Tryptophan is the signature residue of this site, appearing three times on its helices amid aliphatic side chains and polar loops. The target is YdeE from Comamonadaceae, a predicted AraC-type transcriptional regulator, possibly represented here by one domain.

Target sequence: MTPTRETVGAFTVAGIATRTNNRDERDPAQARLGTLWQRFFAEGIAQQVRPGEPQPRVMGVYSGYASDQDGDFDVLAGVALDGTPVAPGFTQVAVPAGEYLVFRRQGTLPQAVIDTWIDIWHYFQQQQPQQQPPVRRRFAVDFEAYEGPDRVAVYIGVLG

The binder is an 85-residue minibinder, and all substitutions are made in it.

Starting design: MELEERLRRRLRERGASEEEIEKILEVFRSFARGYDRLLEHGLPDEPPVGYFLGGPYYLKDPELMLRFFPVLVRIAEEYFRERNR

Structure prediction before any mutation:
């Protein structure tokens, strides 16, 4: 898959968060992502963060990277803010302005989001140095934007 | 196939209609395909069980997914164990 490069302005996502890593996520006794998203929907977090919004922009936000994709990171299940005040008690993550590579896929979830992350990992591993300088991940904030029930866009922060 | 029949039986036992069962099976198959692909690529570790449960898959039908959440967790755990034996 060939990503597009987009300039993204700064914005904030609010919701509920946990800290995890990919190793823990494969062990059912340690995994936290399923419980996080189940709580997000069962407790009506989107509606609490954005009351009266008929179409909240649901996002999964990755931040707080200890190293790279193999280390610990924070995950927030939340909705994008538009400057409207947020009730207290929710975690907020600032998405920095900058350049992002955007990987889009339409298909049944969760396969579509899993396939997109596989493509992302391969894209950054397979860059050919003799064609041009490799695009480097920033490892600041990356996010999944759910653009419909069968559509995901994953934004990967990059340098330069 | 054995896990799909087990899932169907458990859903029927909890009062799911055939239409509801097919919607849930679609999600389960999507999880299984994605999980198998992650195992094939070995990246970066094995995928978490939470991918079946860890995303806004619920946007399509959140009430249905929440109603049968314990069955979905159990089937995903059984799939994980069978793929890791």

All structures and outcomes here are computed by a prediction model, so real binding may differ.

## Variant 1

Y51K leaves the modelled interface about level with the start. In the binder's central loop, Tyr51 rests on target Ile114, whereas lysine lies against target Leu33 and hydrogen-bonds to Tyr62. Neighbouring residues gain contacts, but a salt bridge to target Arg26 disappears, perhaps cancelling the benefit. The starting design stays.

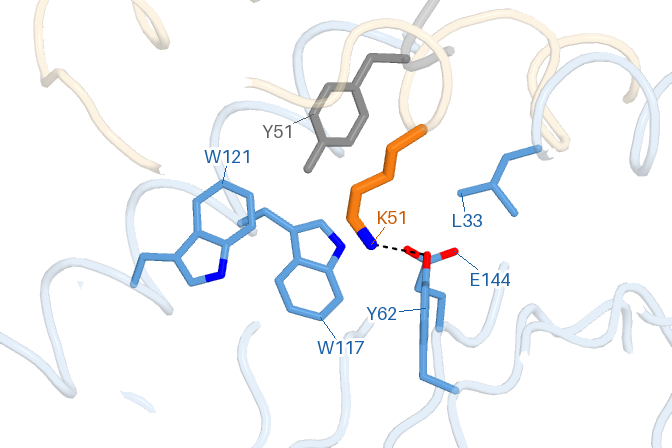
Y51K near target Leu33 and Tyr62, with the old binder overlaid on the new pose (old side chain gray, new orange, target residues blue). Throughout, dashed lines are the polar contacts of just the one model drawn; only those that persist from model to model count as bonds in the text.

## Variant 2

Y51K+Y58F+E77Y brings a predicted gain and becomes the best design so far. Lys51 trades target Ile114 for Tyr62 and Trp117. On binder helix 3, Phe58 keeps target Phe41 and adds Gln38. On helix 4, Glu77 reaches only target Pro28, but tyrosine covers Arg26 through Pro28 and hydrogen-bonds to the Glu25 backbone. Since Y51K alone is neutral, the gain apparently needs at least one of its companions.

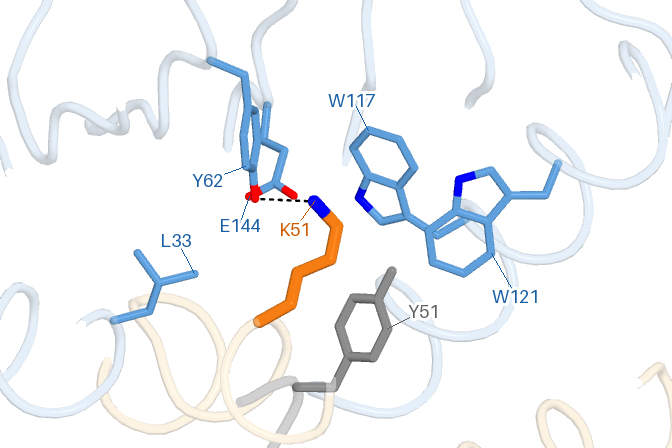
Y51K near target Tyr62 and Trp117, with the old binder overlaid on the new pose.

## Variant 3

With R33W+L43G+P62I, the modelled interface deteriorates sharply, and the binder cannot be placed reliably. Beforehand, Arg33 on helix 2 hydrogen-bonds to target Gln111, loop residue Leu43 covers target Trp121 and His122, and Pro62 on helix 4 meets target Phe41. Disturbing three separate patches may be too much, but no one substitution can be blamed.

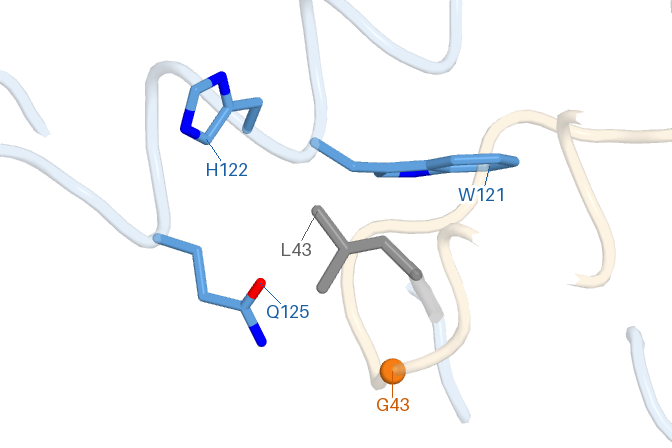
L43G near target Trp121, His122 and Gln125, with the variant overlaid on the earlier pose.

## Variant 4

P56A improves the modelled interface and is carried forward. On helix 3, proline touches target Leu109, Pro110, Val113 and Tyr146, while alanine keeps only the first two. The contacts do not explain the gain; possibly a small residue with a free backbone amide lets the helix settle better.

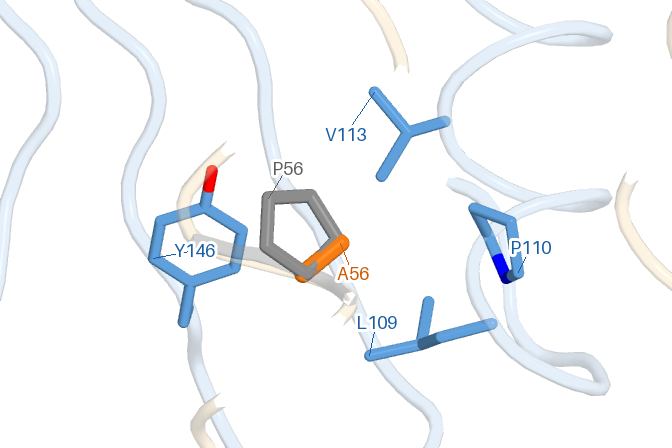
P56A beside target Leu109, Pro110, Val113 and Tyr146.

## Variant 5

A large predicted loss follows F31Y+P47K+F58I. Tyr31 on helix 2 leans more firmly on target Pro110 than phenylalanine does, but Lys47 in the loop puts positive charge near target Arg26. Ile58 keeps target Phe41 while losing Trp37 and Gln38. Both repulsion and thinner packing could contribute.

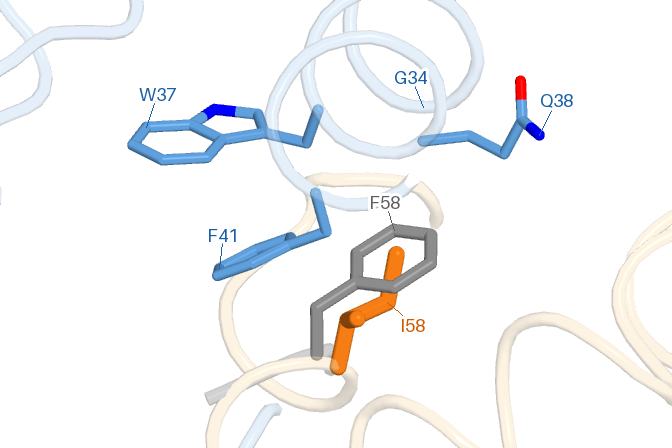
F58I beside target Trp37, Gln38 and Phe41.

## Variant 6

Reverting with K51Y makes the modelled interface much worse. Lysine hydrogen-bonds to target Tyr62 and lies along Trp117 and Trp121; tyrosine instead bonds to Asn22 and contacts Leu33 and Tyr62. Binder Phe52 also loses target Trp121, and binder Tyr77 its hydrogen bond. Given the neutral swap in variant 1, lysine's value seems to depend on the surrounding substitutions.

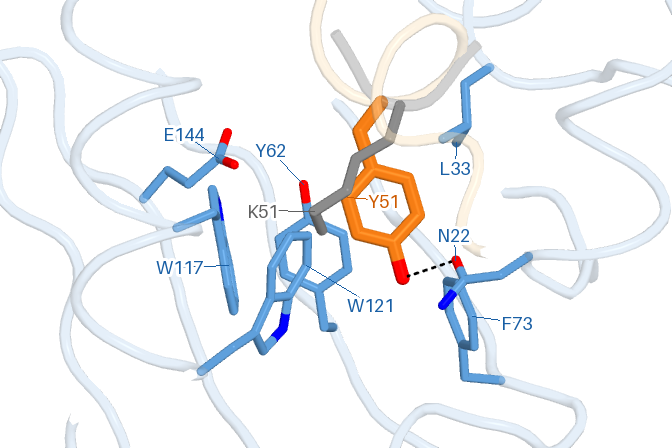
K51Y among target Asn22, Leu33, Tyr62, Trp117 and Trp121.

## Variant 7

F69D produces a steep predicted loss. On helix 4, Phe69 lies over target Gly34 and Gln38, whereas aspartate only grazes Gln38, and the binder's loop contacts rearrange. Glycine leaves the target helix exposed, probably suiting a flat ring better than a short, charged group.

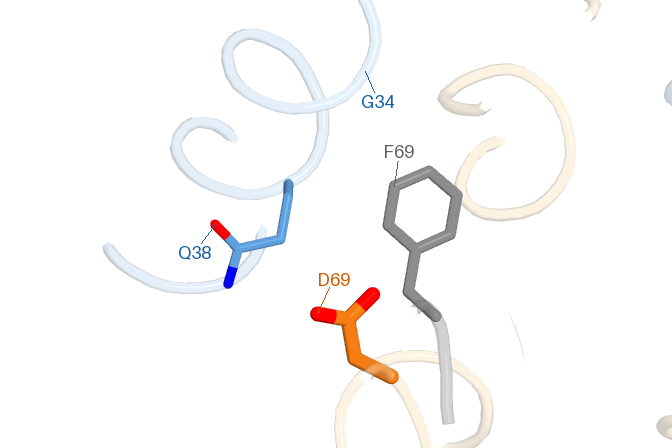
F69D opposite target Gly34 and Gln38.

## Variant 8

The modelled interface deteriorates with G54Q. Gly54, in the loop before helix 3, only brushes target Trp37, while glutamine hydrogen-bonds to Trp37, Tyr62 and Glu144. These added bonds do not account for a loss. The loop may need glycine's flexibility, or burying the amide may cost more than it returns.

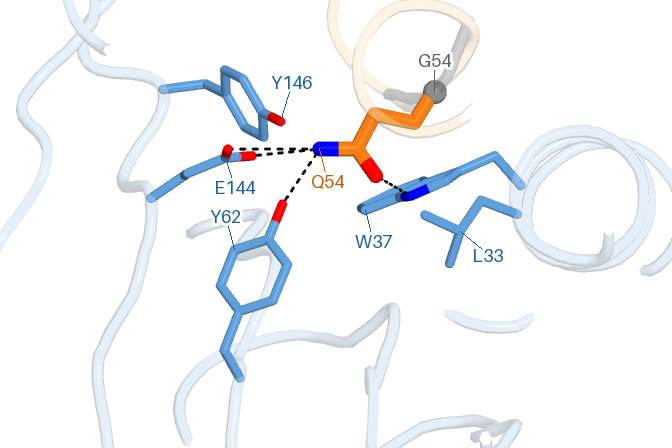
G54Q near target Trp37, Tyr62 and Glu144.

## Variant 9

P48A+G55N+F58I gives a heavy predicted loss. Replacing the loop's Pro48 removes its packing against target Asn22 and Trp121. Asn55 on helix 3, like the glycine before it, makes only glancing contacts, and Ile58 again retains just target Phe41. The loop also loses its backbone bond to target Glu25, suggesting a poorer fit.

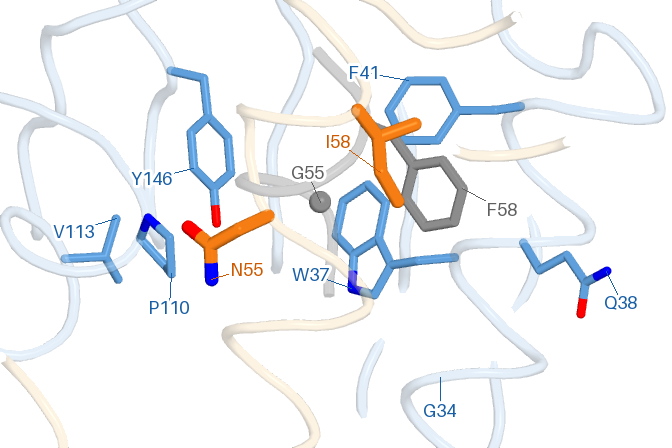
G55N and F58I near target Trp37, Phe41, Val113 and Tyr146.

## Variant 10

Under F52N+L53I+G54F, all in the loop, the modelled interface deteriorates severely. Phe52 nestles among target Val113, Ile114, Trp117 and Trp121, but asparagine turns to hydrogen-bond with Trp37, Glu144 and Tyr146. Ile53 moves onto target Pro110 and Ile114, and Phe54 skims Pro110. The rearrangement probably fails to replace the buried aromatic ring.

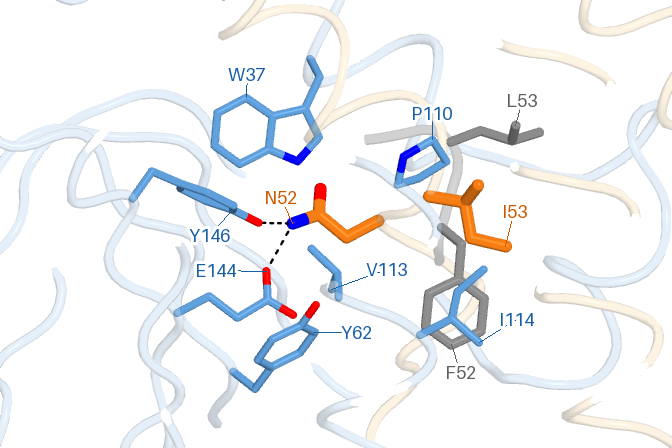
F52N and L53I near target Trp37, Pro110, Ile114, Glu144 and Tyr146.

## Variant 11

S30A+F58V+F69Y results in a large predicted loss. On helix 2, Ser30 hydrogen-bonds to the backbone of target Thr108, Leu109 and Gln111, which alanine cannot do without a hydroxyl. Val58 has no lasting target contact, and Tyr69 keeps target Gln38 but loses Gly34. Any of these could matter.

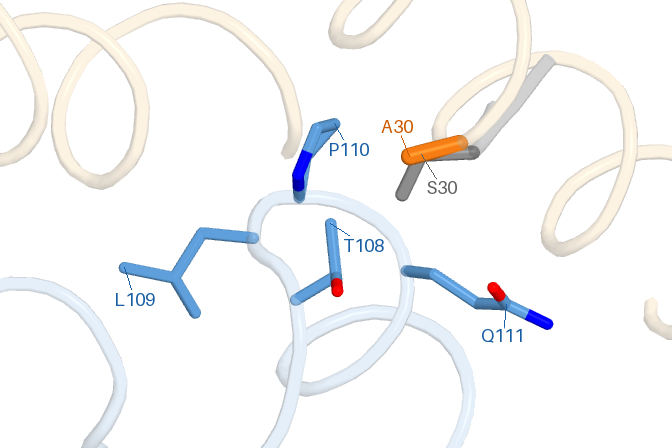
S30A beside target Thr108, Leu109, Pro110 and Gln111.

## Variant 12

Three helix 2 substitutions, S30A+F31P+L38V, leave the modelled interface far worse. Ala30 touches target Gln111 without serine's bonds, and the shorter Val38 keeps target Ile118 but loses Trp121. Pro31 meets target Ile114, though proline may distort the helix.

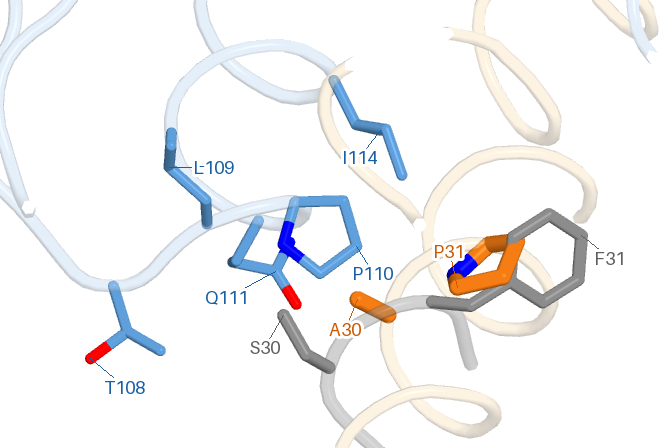
S30A and F31P near target Thr108, Gln111 and Ile114.

## Variant 13

F31V alone causes a major predicted loss. Phe31 only lightly touches target Pro110 and Ile114, and valine still grazes Ile114. However, binder Ser30 loses its bonds to the target Leu109 and Gln111 backbone, bonding to the Gln111 side chain instead. The ring may therefore help position helix 2.

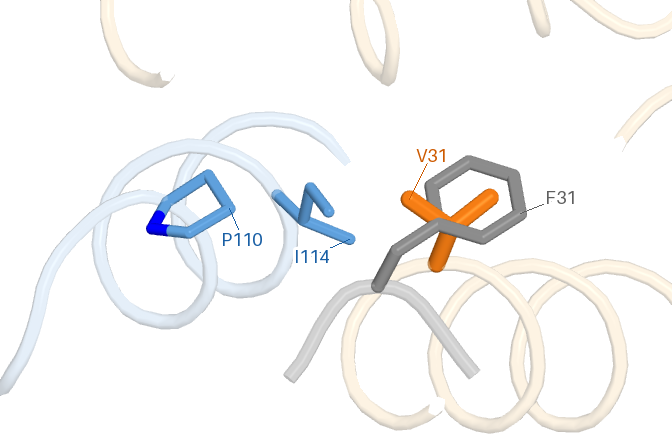
F31V near target Pro110 and Ile114.

## Variant 14

The pose shifts and the modelled interface deteriorates greatly with S30A+L43F+F69K. Ala30 merely rests on target Thr108, and position 43 leaves target His122 and Gln125 for Arg26. Lys69 hydrogen-bonds to target Gln38 but uncovers Gly34. The shift makes individual effects hard to separate.

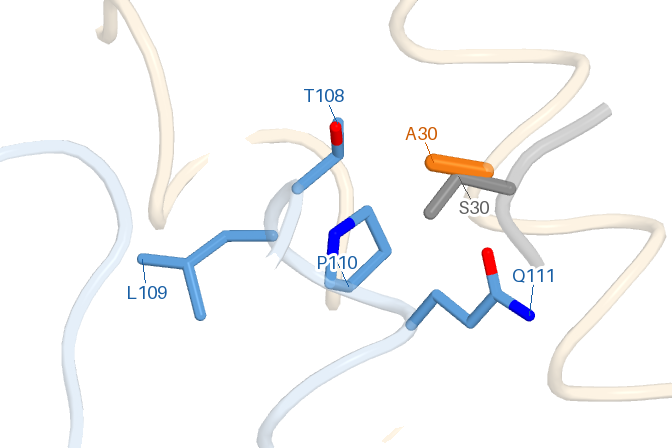
S30A beside the target loop at Thr108 and Leu109.

## Variant 15

For F58M+F69N+Y77E, the predicted loss is large. Met58 loses target Trp37, Asn69 exchanges ring packing for a hydrogen bond to target Gln38, and Glu77 keeps only target Pro28. Removing three aromatic rings plausibly sacrifices too much packing surface.

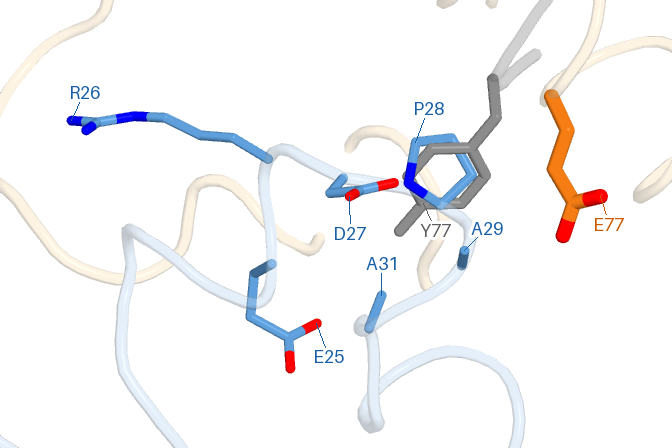
Y77E against target Glu25, Arg26, Asp27 and Pro28.

## Variant 16

G34S+L38N+F52D degrades the modelled interface badly. Position 34 on helix 2 remains in faint contact with target Ile114 and Ile118. Asn38 abandons target Ile118 and Trp121, and Asp52 keeps only target Ile114. Polar groups likely suit this hydrophobic face poorly, and binder Ser30 also loses backbone bonds.

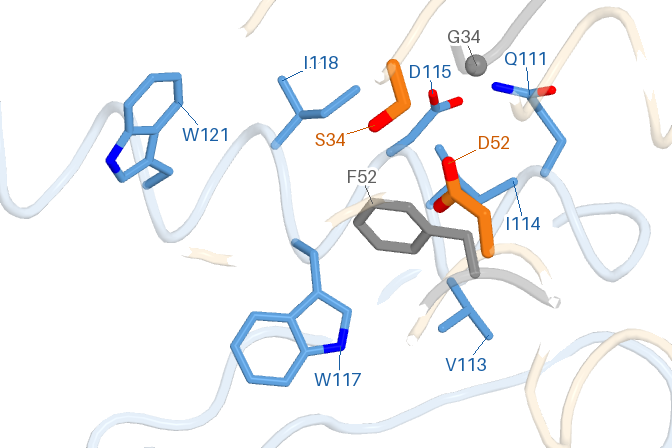
F52D and G34S near target Ile114, Trp117, Ile118 and Trp121.

## Variant 17

H41S+Y57V+K60P yields a predicted gain and is kept. On helix 2, Ser41 only brushes target Ile118, where histidine packs. Val57 on helix 3 gives up target Pro110, and loop residue Pro60 grazes target Leu109 and Pro149, where lysine has no stable contact. The contacts offer little explanation, though reduced crowding or a stiffer loop might help.

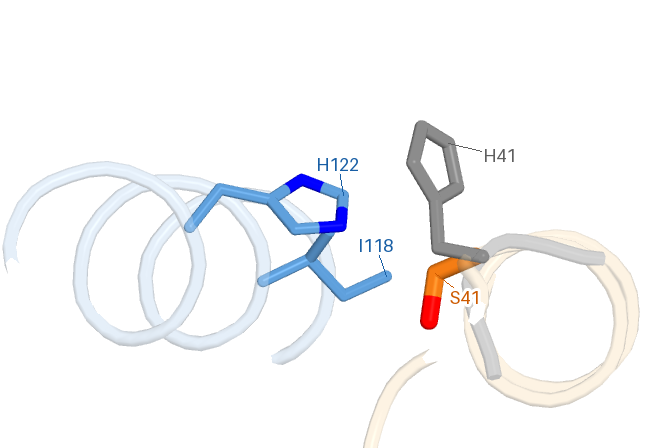
H41S near target Ile118 and His122.

## What the target wants

The best design overall is variant 17, carrying H41S+Y51K+P56A+Y57V+Y58F+K60P+E77Y. Its interface is confidently modelled and represents a large predicted gain over the start.

Final design: MELEERLRRRLRERGASEEEIEKILEVFRSFARGYDRLLESGLPDEPPVGKFLGGAVFLPDPELMLRFFPVLVRIAYEYFRERNR

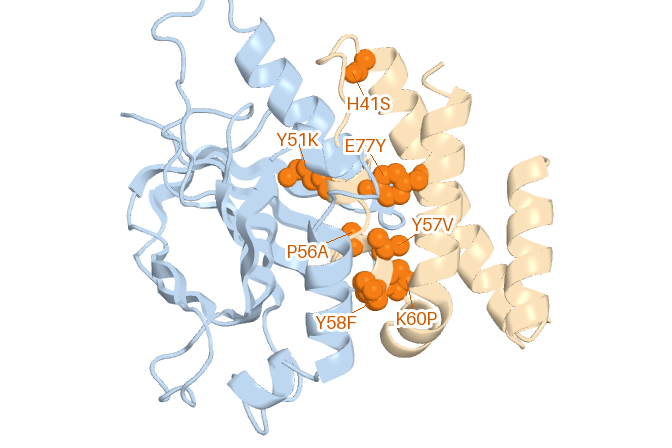
The final complex, with the target pale blue, the binder pale orange and side chains that differ from the start as orange spheres.

The predictions favor hydrophobic cover for the target helix bearing Ile114, Trp117, Ile118 and Trp121, supplied by binder Leu38, Leu43, Pro48 and Phe52. Alongside them, Lys51 reaches past the tryptophans to target Tyr62. Aromatic rings suit binder position 58 against target Trp37 and Phe41, position 69 over Gly34 and Gln38, and position 77 along Glu25 to Pro28.

At the polar edge, binder Ser30 bonds to the target backbone around Thr108, Arg33 to Gln111, and Arg37 pairs with Asp115. Single substitutions support Phe31, Lys51 in its final setting, Gly54, Ala56 and Phe69; the other preferences rest on contacts and combined changes.

The predictions argue against shrinking the aromatic anchors, putting short polar groups on hydrophobic patches, removing the Ser30 hydroxyl or enlarging Gly54. Extra hydrogen bonds alone do not ensure a better modelled interface.